# Minibinder against a nitroreductase family deazaflavin-dependent oxidoreductase

The target is a bacterial nitroreductase family deazaflavin-dependent oxidoreductase.

Target sequence: MASDQKADTFETPPYDEIPAITRSHVAFLESTNDEEAWLSAGMKSVIIQTVGRKSGKAHKVVLPYWADAGGHRILAASYAGGPVNPAWYHNLADRQANPTIWVKERSFEGHLRADLLVDEDYRTVWDGLTSDRPWYLDYLAKTKRTSIPLIRLIEPEA

Starting binder: SEEEKFMRLVFELAKASPNLTEEEFEEKAQKIADAFPDNPVFQRFPRLVVKQNKKGSLKHIFILG

The predicted pose of the binder on its target:
Amino acid sequence: MASDQKADTFETPPYDEIPAITRSHVAFLESTNDEEAWLSAGMKSVIIQTVGRKSGKAHKVVLPYWADAGGHRILAASYAGGPVNPAWYHNLADRQANPTIWVKERSFEGHLRADLLVDEDYRTVWDGLTSDRPWYLDYLAKTKRTSIPLIRLIEPEA
Amino acid sequence: SEEEKFMRLVFELAKASPNLTEEEFEEKAQKIADAFPDNPVFQRFPRLVVKQNKKGSLKHIFILG
Repeated sequence: MASDQKADTFETPPYDEIPAITRSHVAFLESTNDEEAWLSAGMKSVIIQTVGRKSGKAHKVVLPYWADAGGHRILAASYAGGPVNPAWYHNLADRQANPTIWVKERSFEGHLRADLLVDEDYRTVWDGLTSDRPWYLDYLAKTKRTSIPLIRLIEPEA
Repeated sequence: SEEEKFMRLVFELAKASPNLTEEEFEEKAQKIADAFPDNPVFQRFPRLVVKQNKKGSLKHIFILG
């Protein structure tokens, strides 16, 4: 028998039970235009839909986003400081399976291109993000990953 | 849908939680859990789904990103 999660580590639910909560969160947000529901703790949220590379199945997730200096939406694959990248990040990294992704927020619905930030662009956005949202430094300190990936959502050409 | 109703109640609990005692939170969370047994994470770990925090930040699903 795998050891039980310690009581003080129950802050991370079993990974195989997370999809049910995610489905309920998506369903709730798709049912409401309530500003507070979409501004969880002051952070604007989006639903994104990505396609699993192997399965071909669509998966929806709710994520907070941050606006960079140019007004673009930034997603952080923080996974609350967990040790691995979330599935939606791996899906986005497969540009052939996910050349664009479906994105919904309270006042927007459309397809956007997801660009992984690298090098100086990454550093600039990370510095802005963590200055505005210092708890992302706590996630970085907690994770076993060397960095938390950042993704910029770009409107495709008209 | 039942998923919409469930998460709406969880959201309302999250909004109320800074003003609740631990006992009040547990009572309200248990009523939600009893009404919606299909979410075992919430039944076992309501404080992992609804994080009460002192900065006013709400994290009802902290696996977001």

Structures and outcomes alike are computed: a model predicts the binding from how it rates each interface, and nothing here is measured.

## 1. F11A + N39F + G65V

Carrying F11A + N39F + G65V, the binder is predicted to bind far worse than the baseline, which stays as it is. In the baseline, F11 on helix 1 lies against target F28, E36 and A37, while loop residue N39 has only marginal contact. G65, at the C-terminal end, hydrogen-bonds through its backbone to target S78 and Y79. The new contacts can't be read reliably. F11A removes an aromatic ring beside F28, which may contribute to the loss.

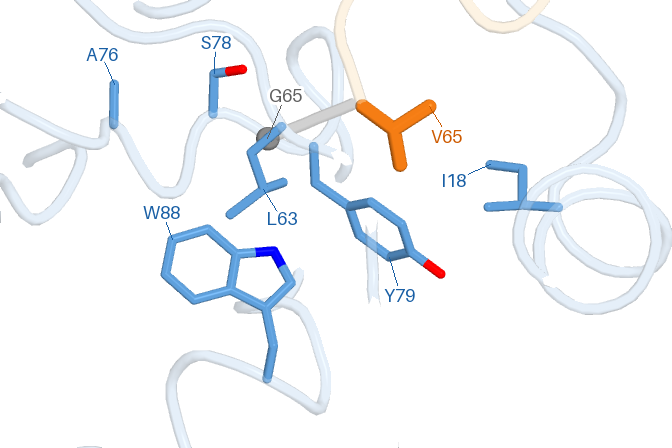
G65V in close-up, with the old side chain gray, the new one orange and target residues I18, L63, A76, S78, Y79 and W88 blue. These views use one predicted model apiece and draw its polar contacts as dashes; the text counts only contacts that most of the models share.

## 2. K15E + L64R

Put simply, K15E + L64R is predicted to make this binder stick to the target much less tightly, so the baseline is kept. K15 on helix 1 forms a salt bridge with target E36. L64, in the C-terminal loop, rests on target H25 and V62. The model gives no dependable contacts for either replacement. A likely problem is charge: K15E puts an acid where the partner is also an acid, and L64R brings a charge to nonpolar V62.

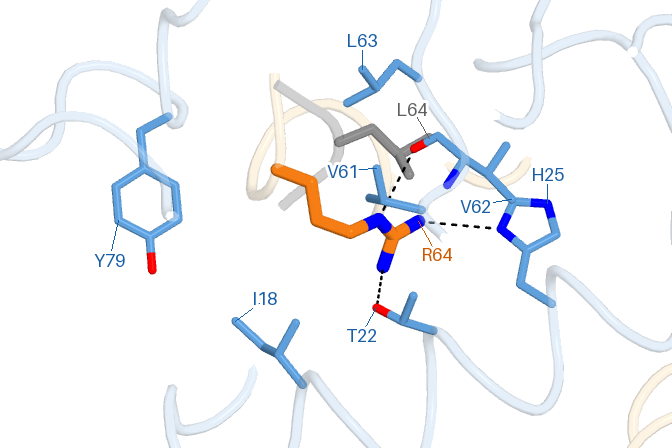
L64R in close-up, with target residues I18, T22, H25, V61, V62, L63 and Y79.

## 3. F11E + N39D + L48F

Engineered into the baseline, F11E + N39D + L48F is predicted to loosen binding to the target by a wide margin. The baseline doesn't change. F11 again gives up its place by target F28, E36 and A37, N39 has little contact to lose, and L48 on helix 3 starts against target P13. Where the new side chains settle is uncertain. F11E probably hurts, since it sets a negative charge near target E36.

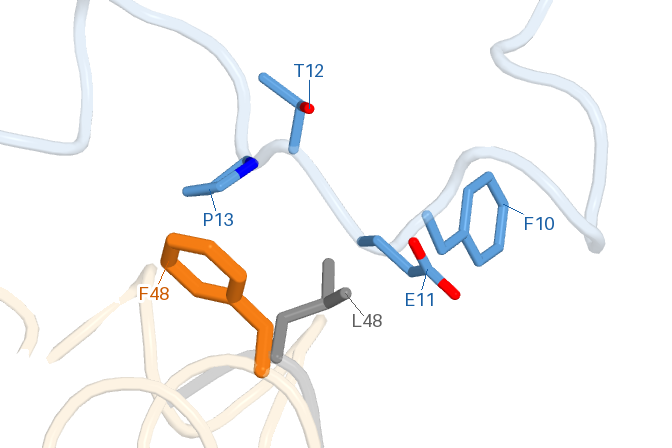
L48F in close-up, laid onto the earlier design's pose, with target residues F10, E11, T12 and P13.

## 4. F11K + S57A + F62W

mutation: F11K + S57A + F62W | predicted binding call: greatly weakened relative to the baseline, which stands. F11K replaces the helix 1 ring near target F28 with a flexible charged chain. On helix 4, S57 has no lasting target contact, and F62 lies against target E11. The modelled contacts of all three replacements are too uncertain to use. Lysine could in principle suit target E36, so the loss of the aromatic ring is the more plausible cost at position 11.

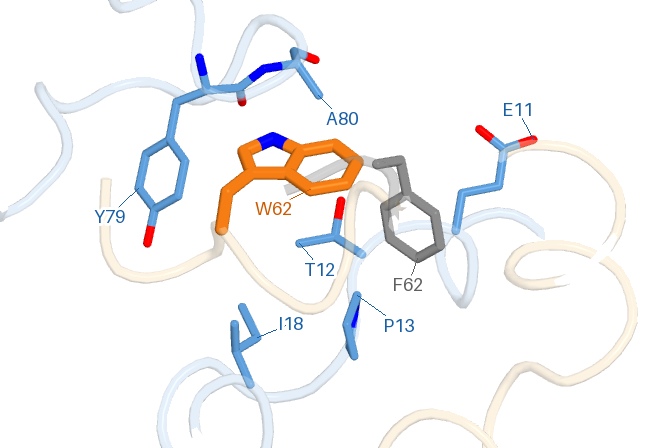
F62W in close-up, laid onto the earlier design's pose, with target residues E11, T12, P13, I18, Y79 and A80.

## 5. E4H + R8F

Carrying E4H + R8F, the binder is expected to bind far worse than the baseline, and neither change is kept. Both positions are on helix 1. E4 touches target A27 and S31 and hydrogen-bonds to S31; R8 lies against target F28. No trustworthy contacts are available for H4 or F8. R8F discards a positive charge beside an aromatic ring, a pairing that is often favorable, but the two effects can't be separated.

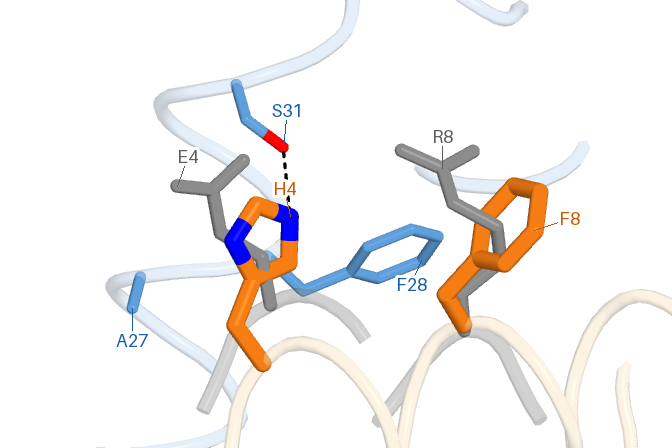
E4H and R8F in close-up, with target residues A27, F28 and S31.

## 6. F11R + I63V

Put simply, F11R + I63V is predicted to make this binder stick to the target much less tightly. The baseline carries on unchanged. F11R takes the ring away from target F28 and puts a long, charged chain in its place. I63, in the C-terminal loop, sits against target I18, and valine is a slightly smaller nonpolar substitute. The model leaves the new contacts unresolved. Given how mild I63V is, F11R may be the larger problem, though this trial can't prove it.

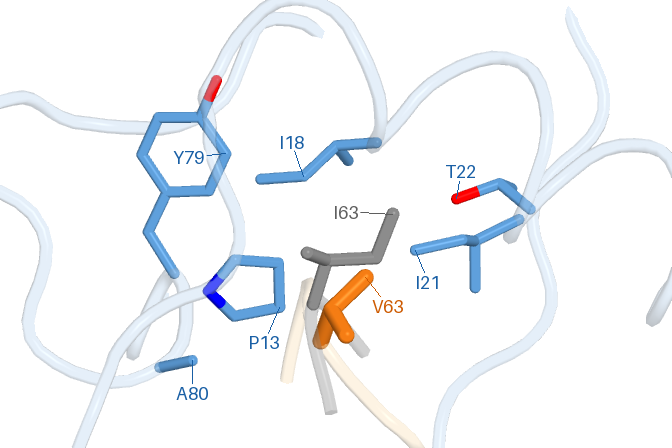
I63V in close-up, with target residues P13, I18, I21, T22, Y79 and A80.

## 7. E3R + M7F + R8Y

Engineered into the baseline, E3R + M7F + R8Y is predicted to loosen binding to the target severely, and the baseline remains. All three residues are on helix 1. E3 pairs with target R23 in a salt bridge, M7 reaches target S24, H25 and F28, and R8 covers F28. The replacements have no reliably modelled contacts. E3R is the clearest suspect, because it turns an attraction to R23 into a meeting of like charges.

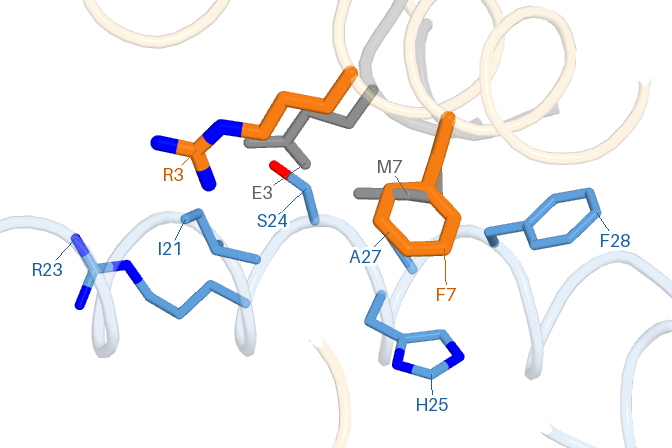
M7F and E3R in close-up, with target residues I21, R23, S24, H25, A27 and F28.

## 8. S57E + K59E

mutation: S57E + K59E | predicted binding call: weakened relative to the baseline, which is retained. The loss is plain rather than large. S57 and K59 are both on helix 4, and neither has a steady contact with the target beforehand. The contacts afterward are unclear too, so they don't explain the result. The pair does make this helix considerably more negative, which may matter near acidic parts of the target.

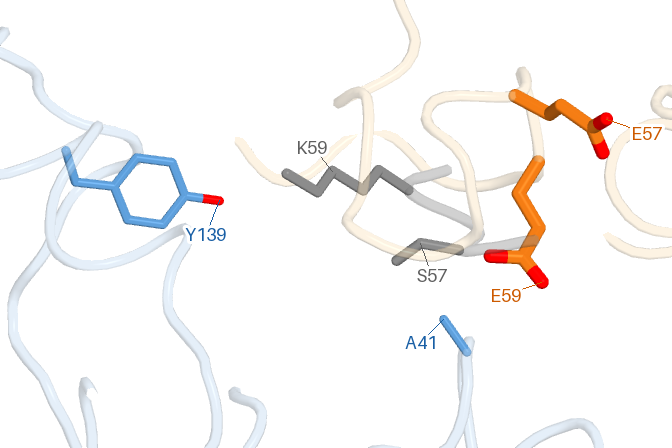
K59E and S57E in close-up, laid onto the earlier design's pose, with target residues A41 and Y139.

## 9. E4D + N39H + R44H

Carrying E4D + N39H + R44H, the binder is predicted to bind far worse than the baseline, so all three are dropped. E4D keeps the charge on helix 1 but shortens the chain that reaches target S31. N39 is a marginal loop contact. R44, on helix 3, makes a salt bridge with target E17. The new arrangement is not well defined. R44H probably weakens that charge pairing, as histidine is often neutral.

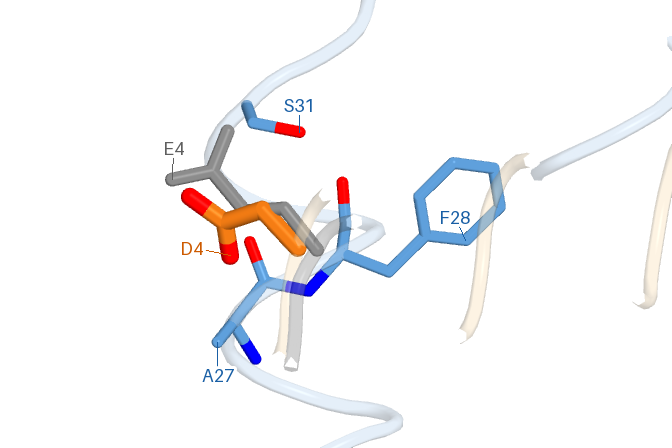
E4D in close-up, with target residues A27, F28 and S31.

## 10. E4A + K59P

Put simply, E4A + K59P is predicted to make this binder stick to the target far more tightly, and both changes enter the baseline. A4 gives up the hydrogen bond to target S31 but keeps its contact with A27. On helix 4, P59 gains contact with target A41. The binder also shifts: E3 now hydrogen-bonds to S24 through its backbone, F42 meets S24, and F45 meets P13. Small nonpolar side chains plausibly suit the two alanines, though the trial doesn't divide the credit.

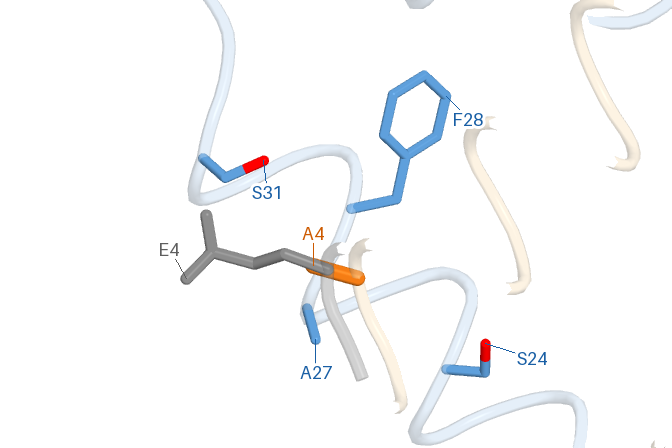
E4A in close-up, with target residues S24, A27, F28 and S31.

## 11. E3W + F6W + I63E

Engineered into the baseline, E3W + F6W + I63E is predicted to loosen binding to the target drastically, and the baseline is unaltered. On helix 1, W3 still touches target S24 but the backbone hydrogen bond there is gone, while W6 gains I21. In the C-terminal loop, E63 hydrogen-bonds to target S78 and Y136 but loses I63's contacts with M43 and P64. Placing a charge in this largely nonpolar pocket is a likely cost, despite the new hydrogen bonds.

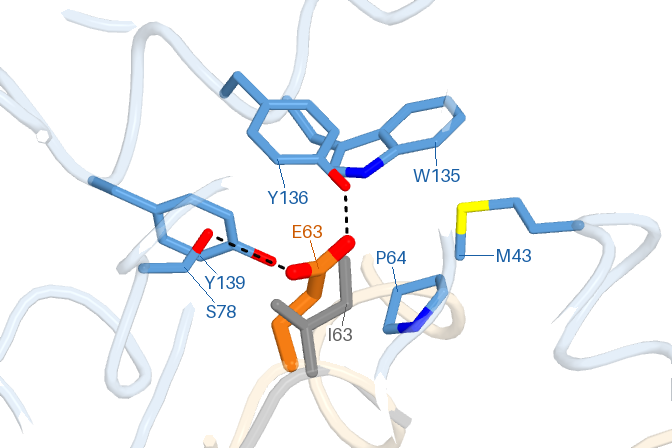
I63E in close-up, with target residues M43, P64, S78, W135, Y136 and Y139.

## 12. M7R + L48I + P59Y

mutation: M7R + L48I + P59Y | predicted binding call: much weaker relative to the baseline, which holds. M7 on helix 1 touches target S24, H25 and F28; L48 on helix 3 touches E11, T12 and P13; P59 on helix 4 touches A41. None of the replacements has a dependable set of contacts. M7R may be costly because it brings a positive charge toward target R23, close to M7's site.

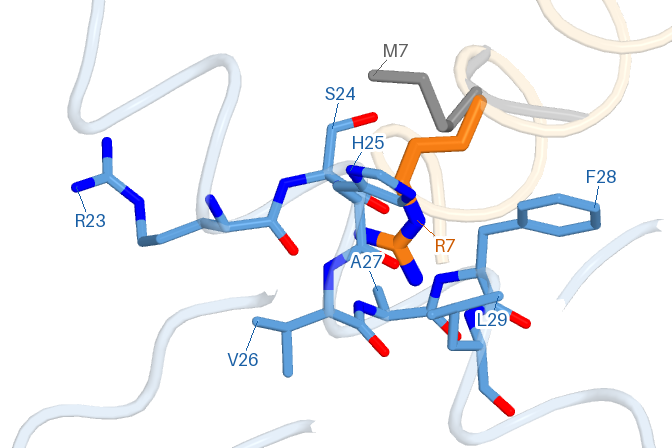
M7R in close-up, laid onto the earlier design's pose, with target residues R23, S24, H25, V26, A27, F28 and L29.

## 13. V41K + Q52K

Carrying V41K + Q52K, the binder is predicted to bind far worse than the baseline, and it isn't carried forward. Both residues are on helix 3. V41 lies against target E17 and I21; K41 instead comes near R23, another positive charge. Q52 loses its contact with target F10 and its side chain's hydrogen bond to the backbone of E11. The binder shifts and picks up contacts elsewhere, but like-charge repulsion at K41 probably works against it.

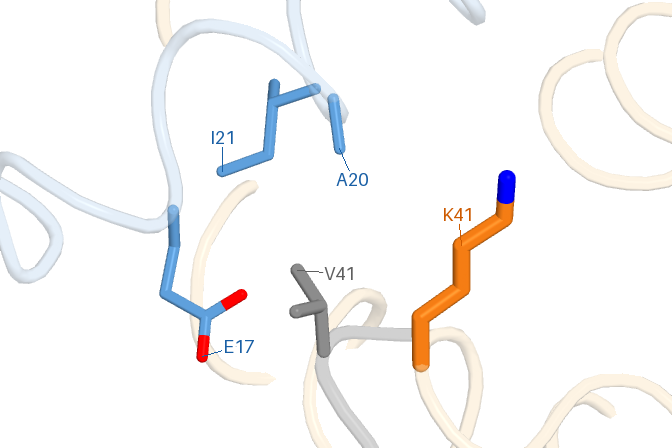
V41K in close-up, with target residues E17, A20 and I21.

## 14. A4G + F11L

Put simply, A4G + F11L is predicted to make this binder stick to the target much less tightly, so the baseline stays put. On helix 1, A4 touches target A27, and glycine has no side chain to do so. F11 touches target F28, E36 and A37; leucine is still nonpolar but has no ring. The resulting contacts remain uncertain. Glycine also tends to loosen helices, so either change could contribute.

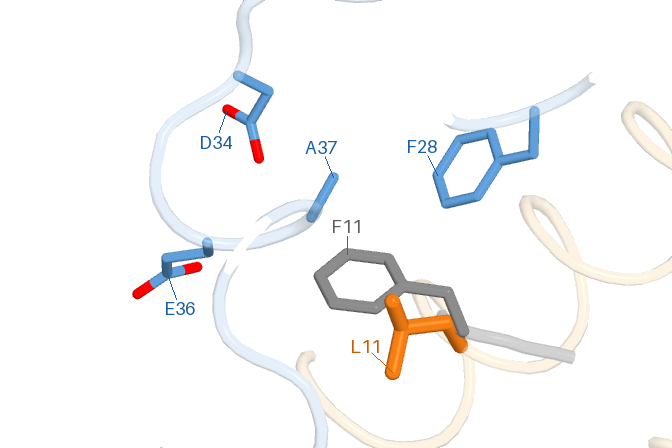
F11L in close-up, laid onto the earlier design's pose, with target residues F28, D34, E36 and A37.

## 15. R8Q + V41A + L48E

Engineered into the baseline, R8Q + V41A + L48E is predicted to loosen binding to the target heavily, leaving the baseline as before. Q8 still touches target F28. A41 keeps E17 but loses I21. E48 gives up target E11, T12 and P13, and nearby K51 and Q52 lose their bonds to E11. An acid at position 48 probably clashes electrostatically with target E11.

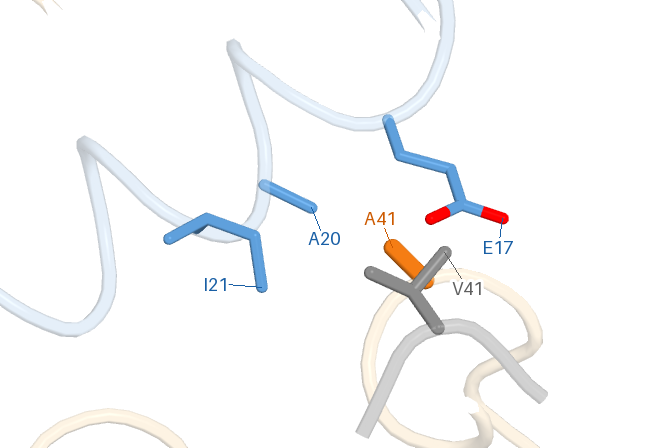
V41A in close-up, with target residues E17, A20 and I21.

## 16. F11H + Q52N + G65N

mutation: F11H + Q52N + G65N | predicted binding call: improved relative to the baseline, and all three changes are adopted. H11 touches target H25 and F28 and hydrogen-bonds to S40. N52 keeps the side-chain hydrogen bond to the backbone of E11. N65 retains the backbone bond to Y79 and adds hydrogen bonds to T22, V62 and W88. Asparagine's polar side chain plausibly suits this spot, but the three changes share the credit.

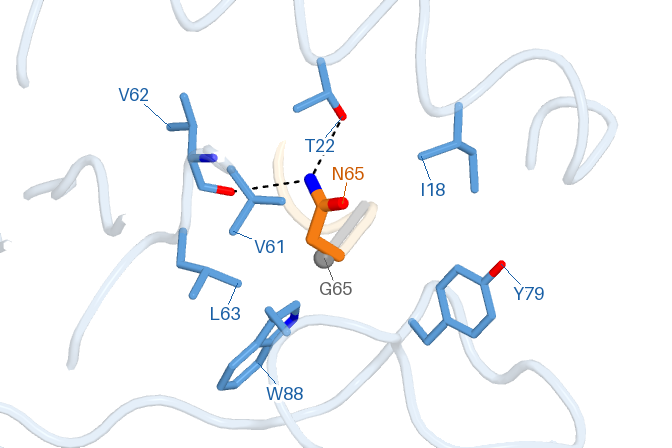
G65N in close-up, with target residues I18, T22, V61, V62, L63, Y79 and W88.

## The overall best design

The best predicted design is the one from trial 16, carrying E4A, F11H, Q52N, K59P and G65N.

Final binder: SEEAKFMRLVHELAKASPNLTEEEFEEKAQKIADAFPDNPVFQRFPRLVVKNNKKGSLPHIFILN

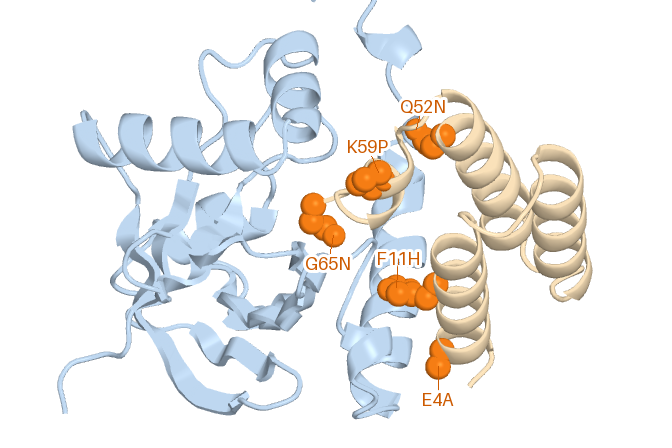
The whole final complex, with the target pale blue, the binder pale orange and the side chains that differ from the start shown as orange spheres.

## What this target wants from a binder

The predictions favor a helix 1 that fits closely against target S24, A27 and F28. Position 4 does best with alanine; histidine, aspartate and glycine all appear in weaker combinations. Position 11 seems to want a ring with some polarity: histidine appears in the best design, while alanine, leucine, glutamate, lysine and arginine all come with losses. Keep M7 and R8, whose tested replacements never help.

On helix 3, keep V41 nonpolar, R44 positive toward target E17, and L48 nonpolar against P13. Position 52 favors a side chain that can hydrogen-bond to the backbone of E11. Avoid lysine at 41 and acid at 48.

At the C-terminal end, I63 and L64 fit nonpolar surroundings, and the predictions favor asparagine over valine at 65. Proline at 59 looks better than glutamate or tyrosine. Most of these changes were tested together, so each lesson is a lead, not a proven single effect.